Changes to a nanobody designed against a DUF1476 family protein

Target, a DUF1476 family protein from Rhodobacterales: MTTFDDREAAFENKFAHDETMKFAATARACKRVALWVARCLGMGREDAENYAQNLMMDDIHEAGHSDFMARLRQDLRGRIPDADLHRKMDEELATAMDEIQSDPSLNPA

Starting nanobody, numbered sequentially along the chain: EVQLVESGGGLVQPGGSLRLSCAASDYLSSFMFIGWYRQAPGKGREFVAAIDGNGRTKYADSVKGRFTISRDNSKNTVYLQMNSLRAEDTAVYYCAALTNDYNANLYWGQGTQVTVSS

Predicted structure:
């Protein structure tokens, strides 16, 4: 094993690690936003969990989450301004990124 | 911590079939969904298929009609039946599970290599 081989392996591991952290943070943020919307709609706990699960499963194949955000806007029916919804998503994503970066046990190797 | 262990990868000719397994260290009911992602060399991980706690399934367009995801709750195991394999399916296949709590923790397996080559 040479120093070059060690550096190549480390580079590939960092790239994969960063990508999985972003995926994890996005999933966490999406669930938290969906639960927040469910609360705004007056759902009880079980209904809110089912709401979030269905939305996230419907969005699981989409990288940009535009359909996820559009469905939230549709369900809100103007109860919350679109700008506030997008701000909530940005905030939850930033929070999730910080939480995951601060706790390596939450990051798969 | 949840552990996910994939098995069933290997080398297969185009048009062939493989069945992947993902054994979880916790009940499948602990997950909002569990499924498969894959990563070809030099590319990002892409969604392949998933199944949720209610048995709903989703597939990437590229695998619809060829791949089938299923589960056995008594064995805490999820399966991916891959038929009509193509060279483009060559990748490391990762099991992934998202917990159904507030934190929505994401766990990955170590991956299993699938190679489709003549």
């Amino acid at each position: 094993m040479t120093t070059f081989d060690d550096r190549e392996a480390a580079f590939e591991n960092k790239f994969a690690h960063d990508e999985t952290m972003k995926f994890a943070a996005t999933a966490r943020a999406c669930k938290r936003v969906a639960l927040w919307v469910a609360r705004c709609l007056g759902m009880g706990r079980e209904d809110a969990e089912n709401y979030a699960q269905n939305l996230m499963m419907d969005d699981i194949h989409e990288a940009g989450h535009s359909d996820f955000m559009a469905r939230l806007r549709q369900d809100l029916r103007g109860r919350i301004p679109d700008a506030d919804l997008h701000r909530k998503m940005d905030e939850e994503l930033a929070t999730a990124m910080d939480e995951i970066q601060s706790d390596p046990s939450l990051n798969p190797a | 911590e949840v552990q996910l262990v994939e098995s069933g990868g290997g080398l297969v000719q185009p048009g062939g079939s493989l069945r992947l397994s993902c054994a979880a260290s916790d009940y499948l009911s602990s997950f909002m969904f569990i499924g498969w992602y894959r990563q070809a060399p030099g590319k990002g991980r892409e969604f392949v298929a998933a199944i949720d706690g209610n048995g709903r399934t989703k597939y990437a367009d590229s695998v619809k009609g060829r791949f089938t995801i299923s589960r056995d709750n008594s064995k805490n195991t999820v399966y991916l039946q891959m038929n009509s394999l193509r060279a483009e399916d060559t990748a490391v296949y990762y099991c992934a599970a998202l917990t159904n709590d507030y934190n929505a923790n994401l766990y990955w397996g170590q991956g299993t290599q699938v190679t489709v080559s003549s």

All structures were computed rather than measured, and each reported effect rests on a prediction of interface quality.

1. The first design combined M32V in CDR1 with N54F in CDR2. Binder Met32 had rested against target Lys31, Gln53 and Met56, while binder Asn54 only grazed target Gln53. With both changes included, the binder was predicted to underperform the starting design, which remained the current lead. Each new residue packed only against target Gln53, and binder Phe33 lost target Met57. Valine was probably too short to span the surface that methionine covered, although N54F may have contributed.

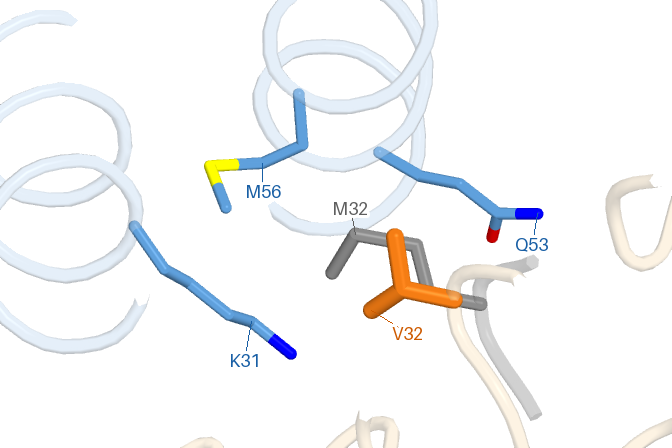
M32V beside target Lys31, Gln53 and Met56, with the old side chain gray, the new one orange and target residues blue. These views use one predicted model apiece and draw its polar contacts as dashes; only those that persist from model to model count as bonds in the text.

2. D52R in CDR2 accompanied D101N and Y102N in CDR3. Binder Asp52 had touched target Met57, Asp101 had made a backbone hydrogen bond to target Lys31, and Tyr102 had covered target Arg32 and Leu35. Introducing these changes sharply lowered predicted binding. Binder Arg52 added a hydrogen bond to target Asn54, but Asn102 scarcely reached the target, and Arg56 and Lys58 lost packing. Crowding in CDR2 or the reduced CDR3 contact could have been responsible.

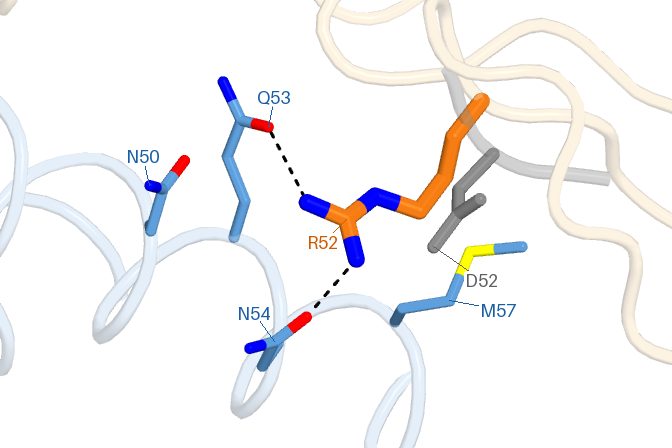
D52R with target Asn50, Gln53, Asn54 and Met57.

3. N103F and N105V replaced two CDR3 asparagines. Both had hydrogen-bonded to target Arg28, and binder Asn103 also to target Arg32. Under these changes, modelled binding was better, and the design became the current lead. Binder Phe103 kept only the backbone bond to target Arg28, while Val105 settled against target Leu106 and Pro108. Binder Tyr107 also reached that proline, and Arg45 gained a backbone bond to target Glu19. Nonpolar contact near the target's C-terminus probably outweighed the lost polar bonds.

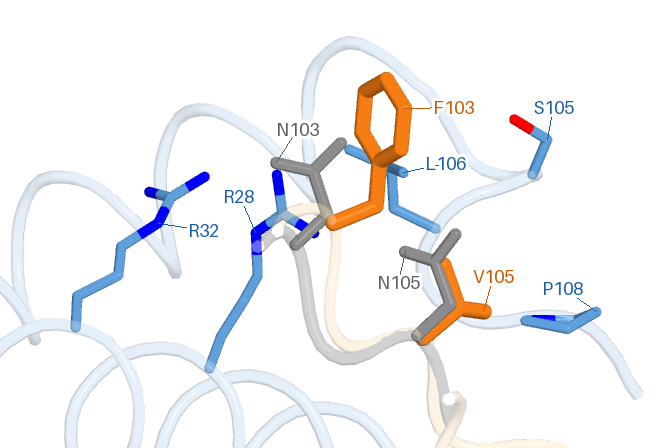
N103F and N105V with target Arg28, Arg32, Leu106 and Pro108.

4. R56M was paired with D101E. Binder Arg56 in CDR2 had formed a hydrogen bond to target Asn54 and a salt bridge with target Asp58, and Asp101 a backbone bond to target Lys31. The pair appeared to leave predicted affinity far lower. No reliable bound arrangement emerged, so new contacts could not be assigned. Methionine cannot form the salt bridge, a plausible cause that could not be separated from D101E.

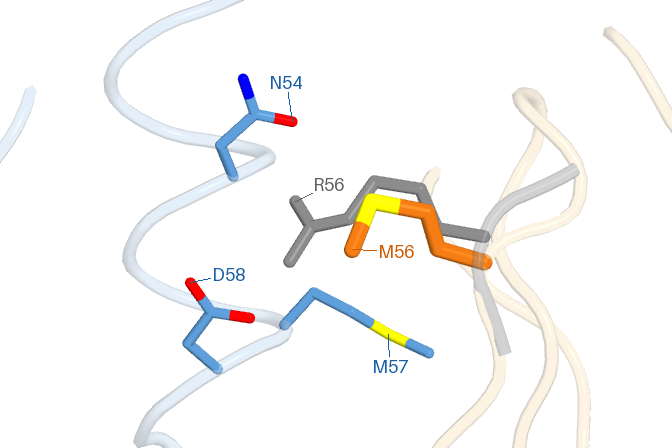
R56M with target Asn54, Met57 and Asp58.

5. The next design carried A50K, D52E and F103Y. Binder Ala50 and Asp52 in CDR2 had both lain against target Met57, and Phe103 had its backbone bond to target Arg28. Predicted binding after these changes was greatly reduced. Binder Lys50 hydrogen-bonded to the backbone of target Met56 and Met57, but binder Phe47 and Lys58 both lost target Ile60, and Lys58 also lost target Met57. The longer charged side chains may have disturbed packing on this hydrophobic patch.

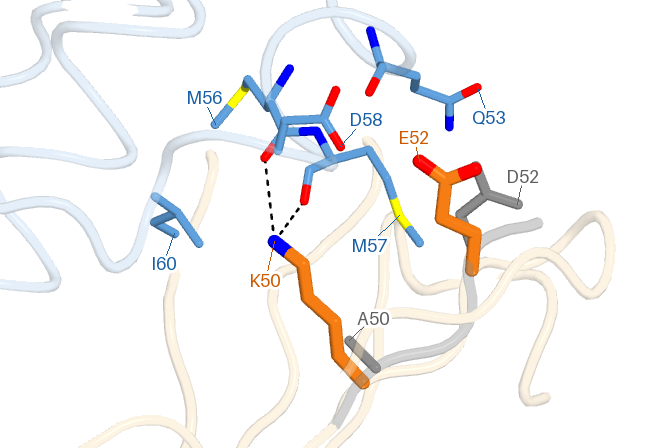
A50K and D52E with target Met56, Met57, Asp58 and Ile60.

6. A50L, F103Y and A104P came together. Binder Ala50 had touched target Met57, Phe103 had bonded to target Arg28, and Ala104 had only brushed target Arg28 and Lys31. The variant was predicted to be strongly affinity-lowering. Binder Tyr103 and Pro104 gained packing around target Arg28, and Tyr37 engaged target His61, yet Phe47 and Lys58 again lost target Ile60. That repeated loss suggested little room at binder position 50, although neither design isolated it.

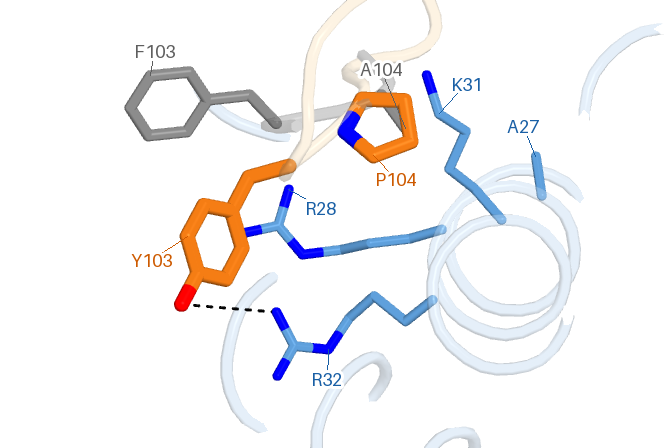
A104P and F103Y with target Ala27, Arg28, Lys31 and Arg32.

7. Y107D alone changed the end of CDR3, where binder Tyr107 had leaned on target Pro108. As long as this change was included, the binder was expected to fall far short of the current lead. It could not be placed on the target with confidence. Aromatic rings pack well against proline, and a small, charged aspartate probably could not supply that surface.

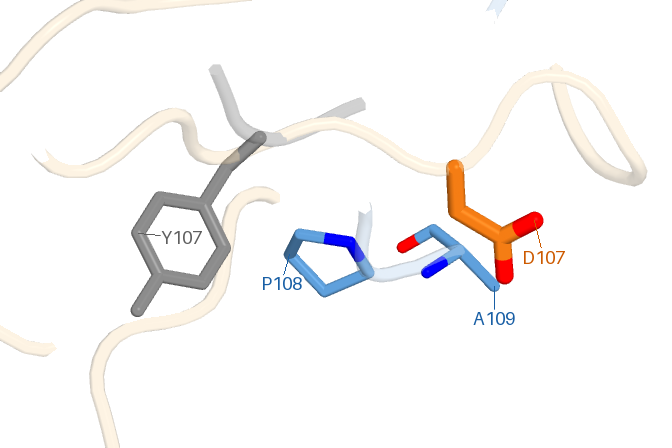
Y107D laid onto the earlier design's pose, with target Pro108 and Ala109.

8. G53S in CDR2 was combined with V105M. Binder Gly53 had hardly reached target Gln53, and Val105 had sat against target Leu106 and Pro108. Introducing the pair lowered computed binding. Binder Ser53 gained a hydrogen bond to target Gln53, but Met105 retained only target Leu106, and Tyr107 also lost target Pro108. Compact valine may have fitted this patch better than flexible methionine.

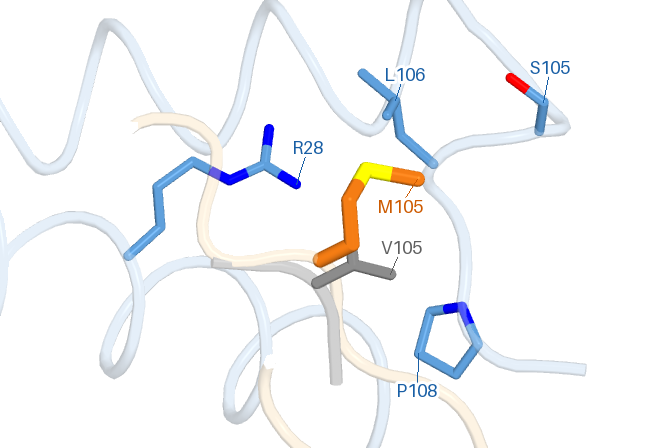
V105M with target Arg28, Ser105, Leu106 and Pro108.

9. L98I and L106Y replaced two CDR3 leucines. Binder Leu98 had contacted target Ala27, and binder Leu106 target Phe23 and Ala24. Under these changes, predicted binding was essentially unaffected, and the current lead was kept. Binder Ile98 drew back from target Ala27, while Tyr106 covered it along with target Phe23 and Ala24. The larger ring may have made up for the contact that isoleucine gave up.

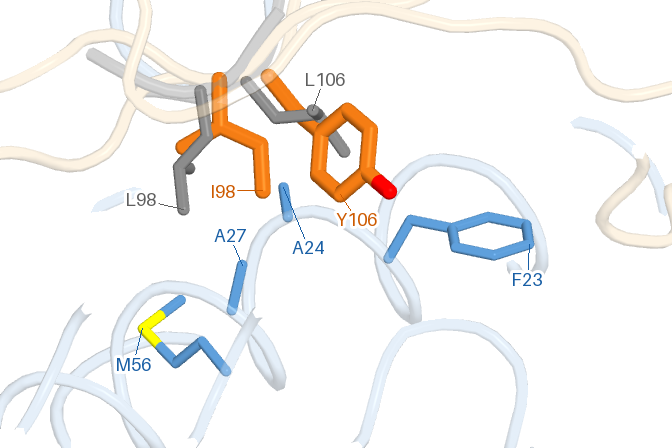
L106Y and L98I with target Phe23, Ala24 and Ala27.

10. R56Q changed only the binder arginine that had hydrogen-bonded to target Asn54 and paired with target Asp58. It appeared to leave modelled affinity lower. Binder Gln56 made neither interaction and merely skimmed target Asn54 and Met57. This isolated the value of arginine here, which probably lay in its reach and its positive charge opposite the aspartate.

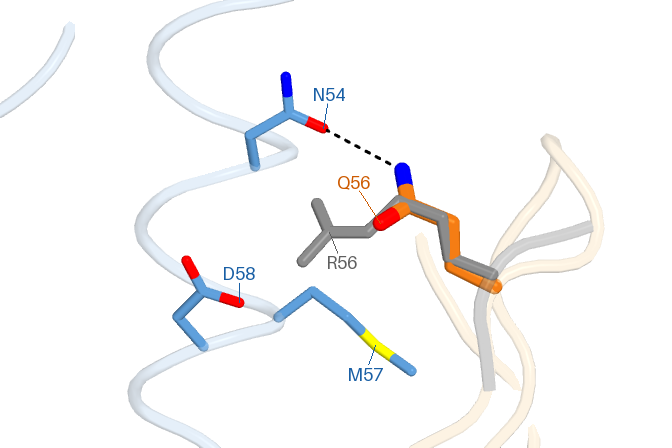
R56Q with target Asn54, Met57 and Asp58.

11. F33L in CDR1 joined F103W and L106I. Binder Phe33 had touched target Ile60, Phe103 had bonded to target Arg28, and binder Leu106 had contacted target Phe23 and Ala24. Expected binding after the changes was much reduced. Binder Leu33 left target Ile60 for Met56 and Met57, Trp103 kept the backbone bond, and Ile106 added target Ala27. Binder Arg45 lost its bond to target Glu19. Poorer coverage of target Ile60 was a possible cause, but no single change could be blamed.

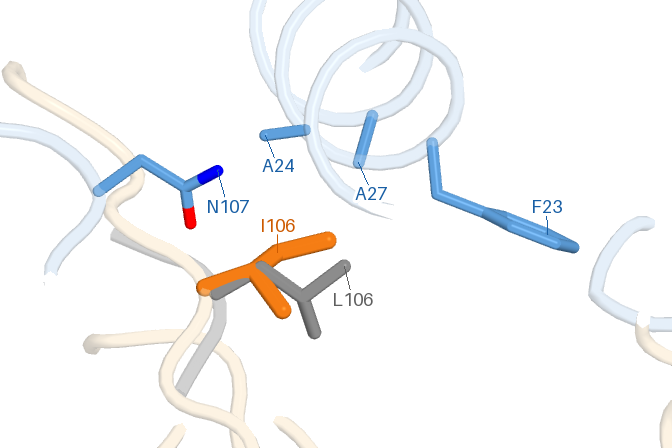
L106I with target Phe23, Ala24, Ala27 and Asn107.

12. F33Y, G53S and Y102R altered all three CDRs. Binder Phe33 had rested on target Ile60, while Gly53 had grazed target Gln53 and Tyr102 target Lys31 and Arg32. The variant was predicted to be affinity-enhancing and became the current lead. Binder Tyr33 spanned target Met57 and Ile60, Ser53 and Asp52 hydrogen-bonded to target Gln53, and Arg102 found no lasting partner. The added contacts along this helix probably helped, although credit could not be divided among the changes.

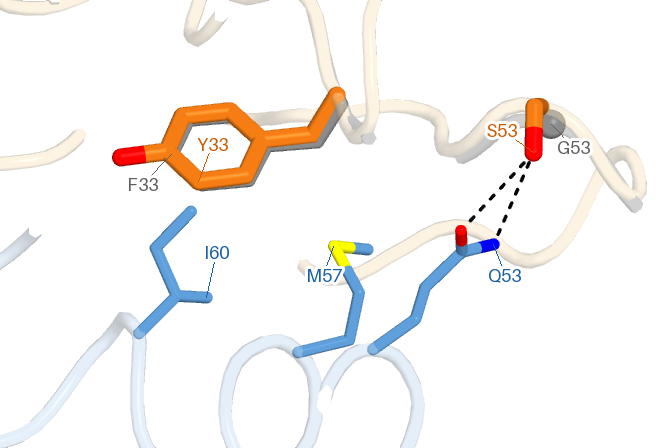
F33Y and G53S with target Gln53, Met57 and Ile60.

13. S53E, L98K and D101G followed. Binder Ser53 had bonded to target Gln53, Leu98 had packed against target Ala27, and Asp101 had made a backbone bond to target Lys31. With these included, the binder was predicted to underperform the current lead by a wide margin. No dependable complex was obtained, so contacts could not explain the result. Placing a charged lysine against a nonpolar surface was one plausible penalty, and loosening CDR3 with glycine another.

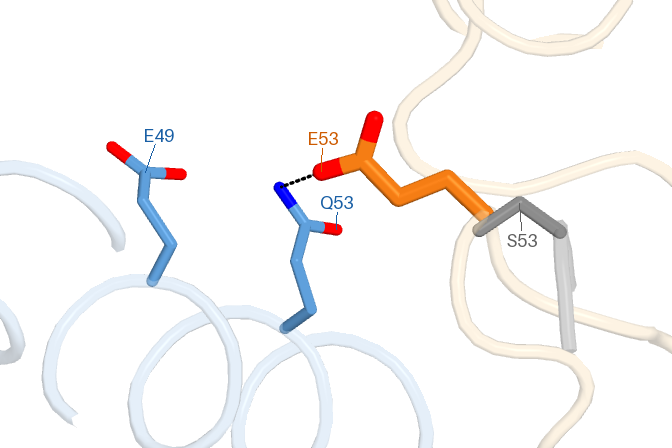
S53E with target Glu49 and Gln53.

14. This design carried M32L, S53R and V105N. Binder Met32 had contacted target Lys31, Gln53 and Met56, Ser53 had bonded to target Gln53, and Val105 had covered target Leu106 and Pro108. Introducing the changes greatly lowered predicted binding. Binder Leu32 and Arg53 kept the same partners, but Asn105 traded target Pro108 for a hydrogen bond to target Arg28, and Asp52 lost its bond to target Gln53. Weaker packing on the proline probably explained part of the drop.

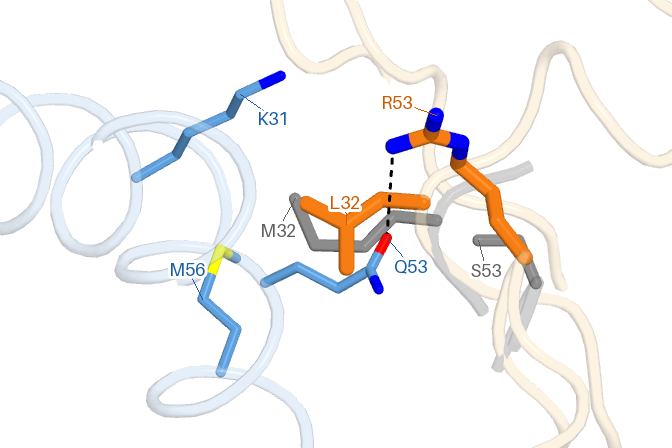
M32L and S53R with target Lys31, Gln53 and Met56.

15. F103Y alone added a hydroxyl to binder Phe103, which had held target Arg28 through a backbone bond. Under this change, computed binding was about the same, and the current lead stayed. Binder Tyr103 kept the bond, as expected of a main-chain interaction. This suggested that the losses in designs 5 and 6 arose mainly from their other changes.

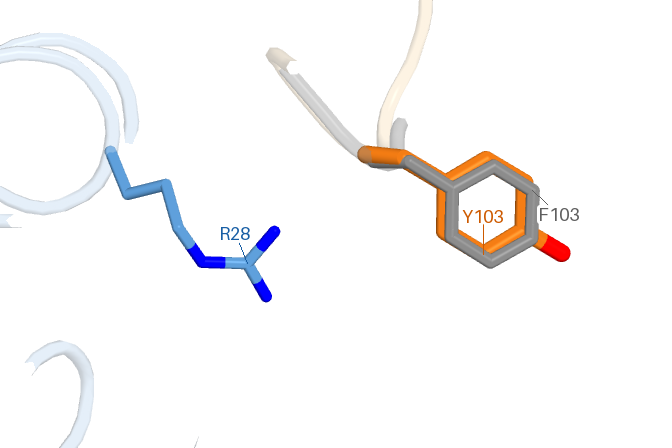
F103Y with target Arg28.

16. F103N and V105N restored the starting asparagines. Binder Phe103 had bonded to target Arg28, and Val105 had lain against target Leu106 and Pro108. The reversion seemed to leave predicted affinity lower. Hydrogen bonds to target Arg28 and Arg32 returned, but the valine's packing disappeared, as did framework bonds to target Glu19. Binder Arg102 also came close to the like-charged target Arg32. The regained bonds apparently did not repay these costs.

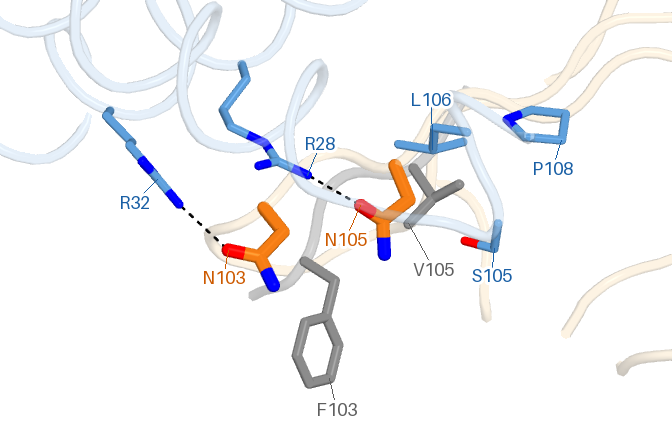
V105N and F103N with target Arg28, Arg32, Leu106 and Pro108.

17. F103N was then made alone, at the binder residue that had a backbone bond to target Arg28. Modelled binding afterwards was roughly unchanged, and the change was not carried forward. Binder Asn103 kept that bond and touched target Leu106. Because this design differed from design 16 only at binder position 105, the comparison traced that loss to V105N and supported valine as the useful change in design 3.

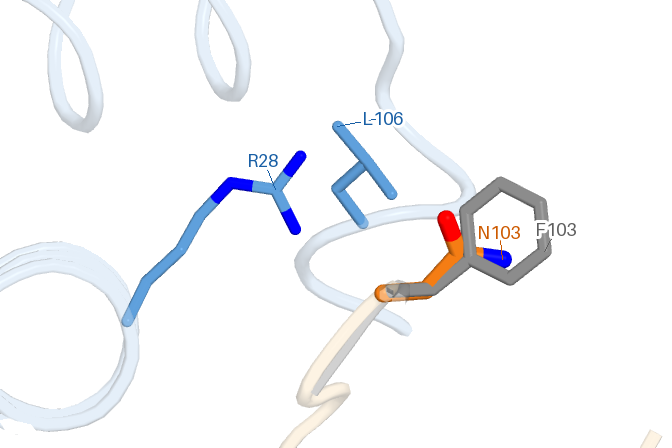
F103N with target Arg28 and Leu106.

18. T99S removed a methyl group from binder Thr99 in CDR3, which had made only glancing contact with target Lys31. The variant was computed to be affinity-enhancing and became the current lead. Binder Ser99 had no persistent target contact, but Asn100 replaced Asp101 in bonding to target Lys31, and Arg102 bonded to target Arg28 and Ser105. Binder Asp52 lost target Gln53. The benefit was probably indirect, with the smaller residue letting the loop settle differently.

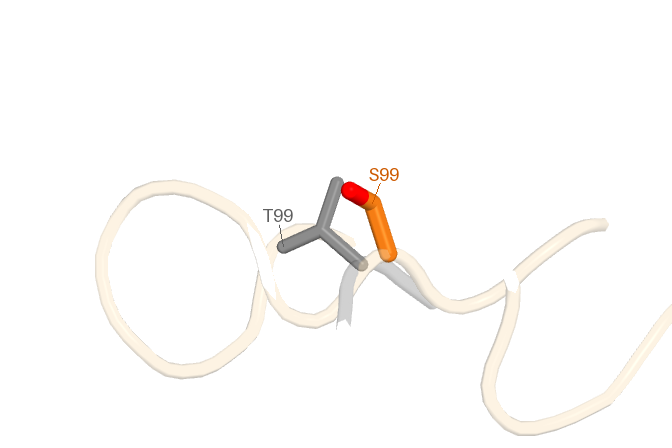
T99S, with no target residue close enough to be drawn.

19. M32L, Y33F and V105N were combined. Binder Met32 had touched target Lys31, Gln53 and Met56, Tyr33 target Ile60, and Val105 target Leu106 and Pro108. With these included, the binder was expected to trail far behind the current lead. Binder Leu32 lost target Met56, Phe33 added target Met57, and Asn105 exchanged its packing for a bond to target Arg28. Binder Arg45 and Asn100 also lost contacts. V105N probably contributed again, while the share of the CDR1 changes remained unresolved.

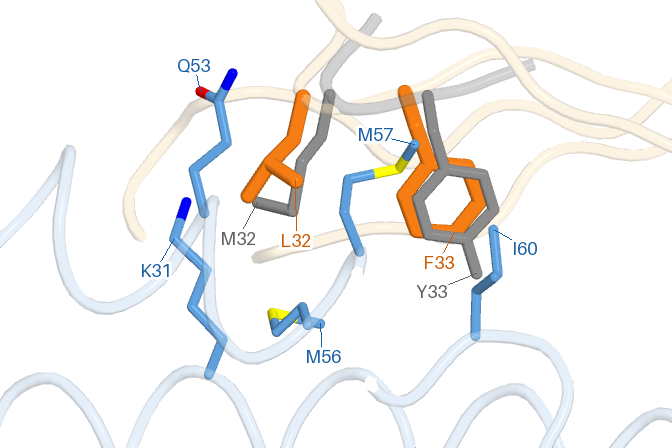
M32L and Y33F with target Lys31, Gln53, Met56, Met57 and Ile60.

Design 18 was the best overall. It carried F33Y, G53S, T99S, Y102R, N103F and N105V, had a confidently modelled interface, and was predicted to bind far better than the starting nanobody.

Final sequence: EVQLVESGGGLVQPGGSLRLSCAASDYLSSFMYIGWYRQAPGKGREFVAAIDSNGRTKYADSVKGRFTISRDNSKNTVYLQMNSLRAEDTAVYYCAALSNDRFAVLYWGQGTQVTVSS

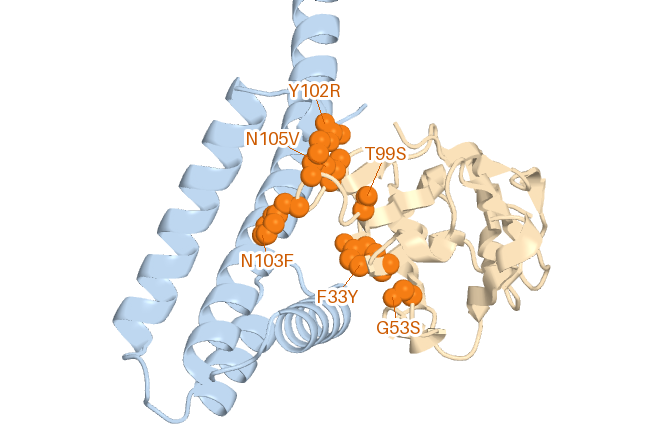
The final complex, with the target pale blue, the binder pale orange and side chains that differ from the start as orange spheres.

The predictions favored a binder that covered the target's nonpolar patches and met its nearby charges. The clearest preferences were a compact hydrophobic valine at binder position 105 against target Leu106 and Pro108, an aromatic Tyr107 on the same proline, and a long, positive Arg56 reaching target Asn54 and Asp58. A small serine at binder position 99 helped, apparently through loop shape.

Evidence from combined changes was less direct. It favored keeping binder Met32, aromatic residues at positions 33 and 47 over target Ile60, and the short Ala50 and Asp52 beside target Met57. Binder Tyr37, Arg45, Leu106 and Trp108 surrounded target Phe23, and Leu98 covered target Ala27. Position 103 accepted phenylalanine, tyrosine or asparagine, although these were compared before T99S, and in the final model Phe103 packed against target Arg28, Lys31, Arg32 and Leu35.

The predictions disfavored removing the arginine at binder position 56, placing asparagine at 105 or aspartate at 107, and combinations that enlarged positions 50 or 52. New hydrogen bonds did not rescue designs that gave up packing on target Ile60 or Pro108.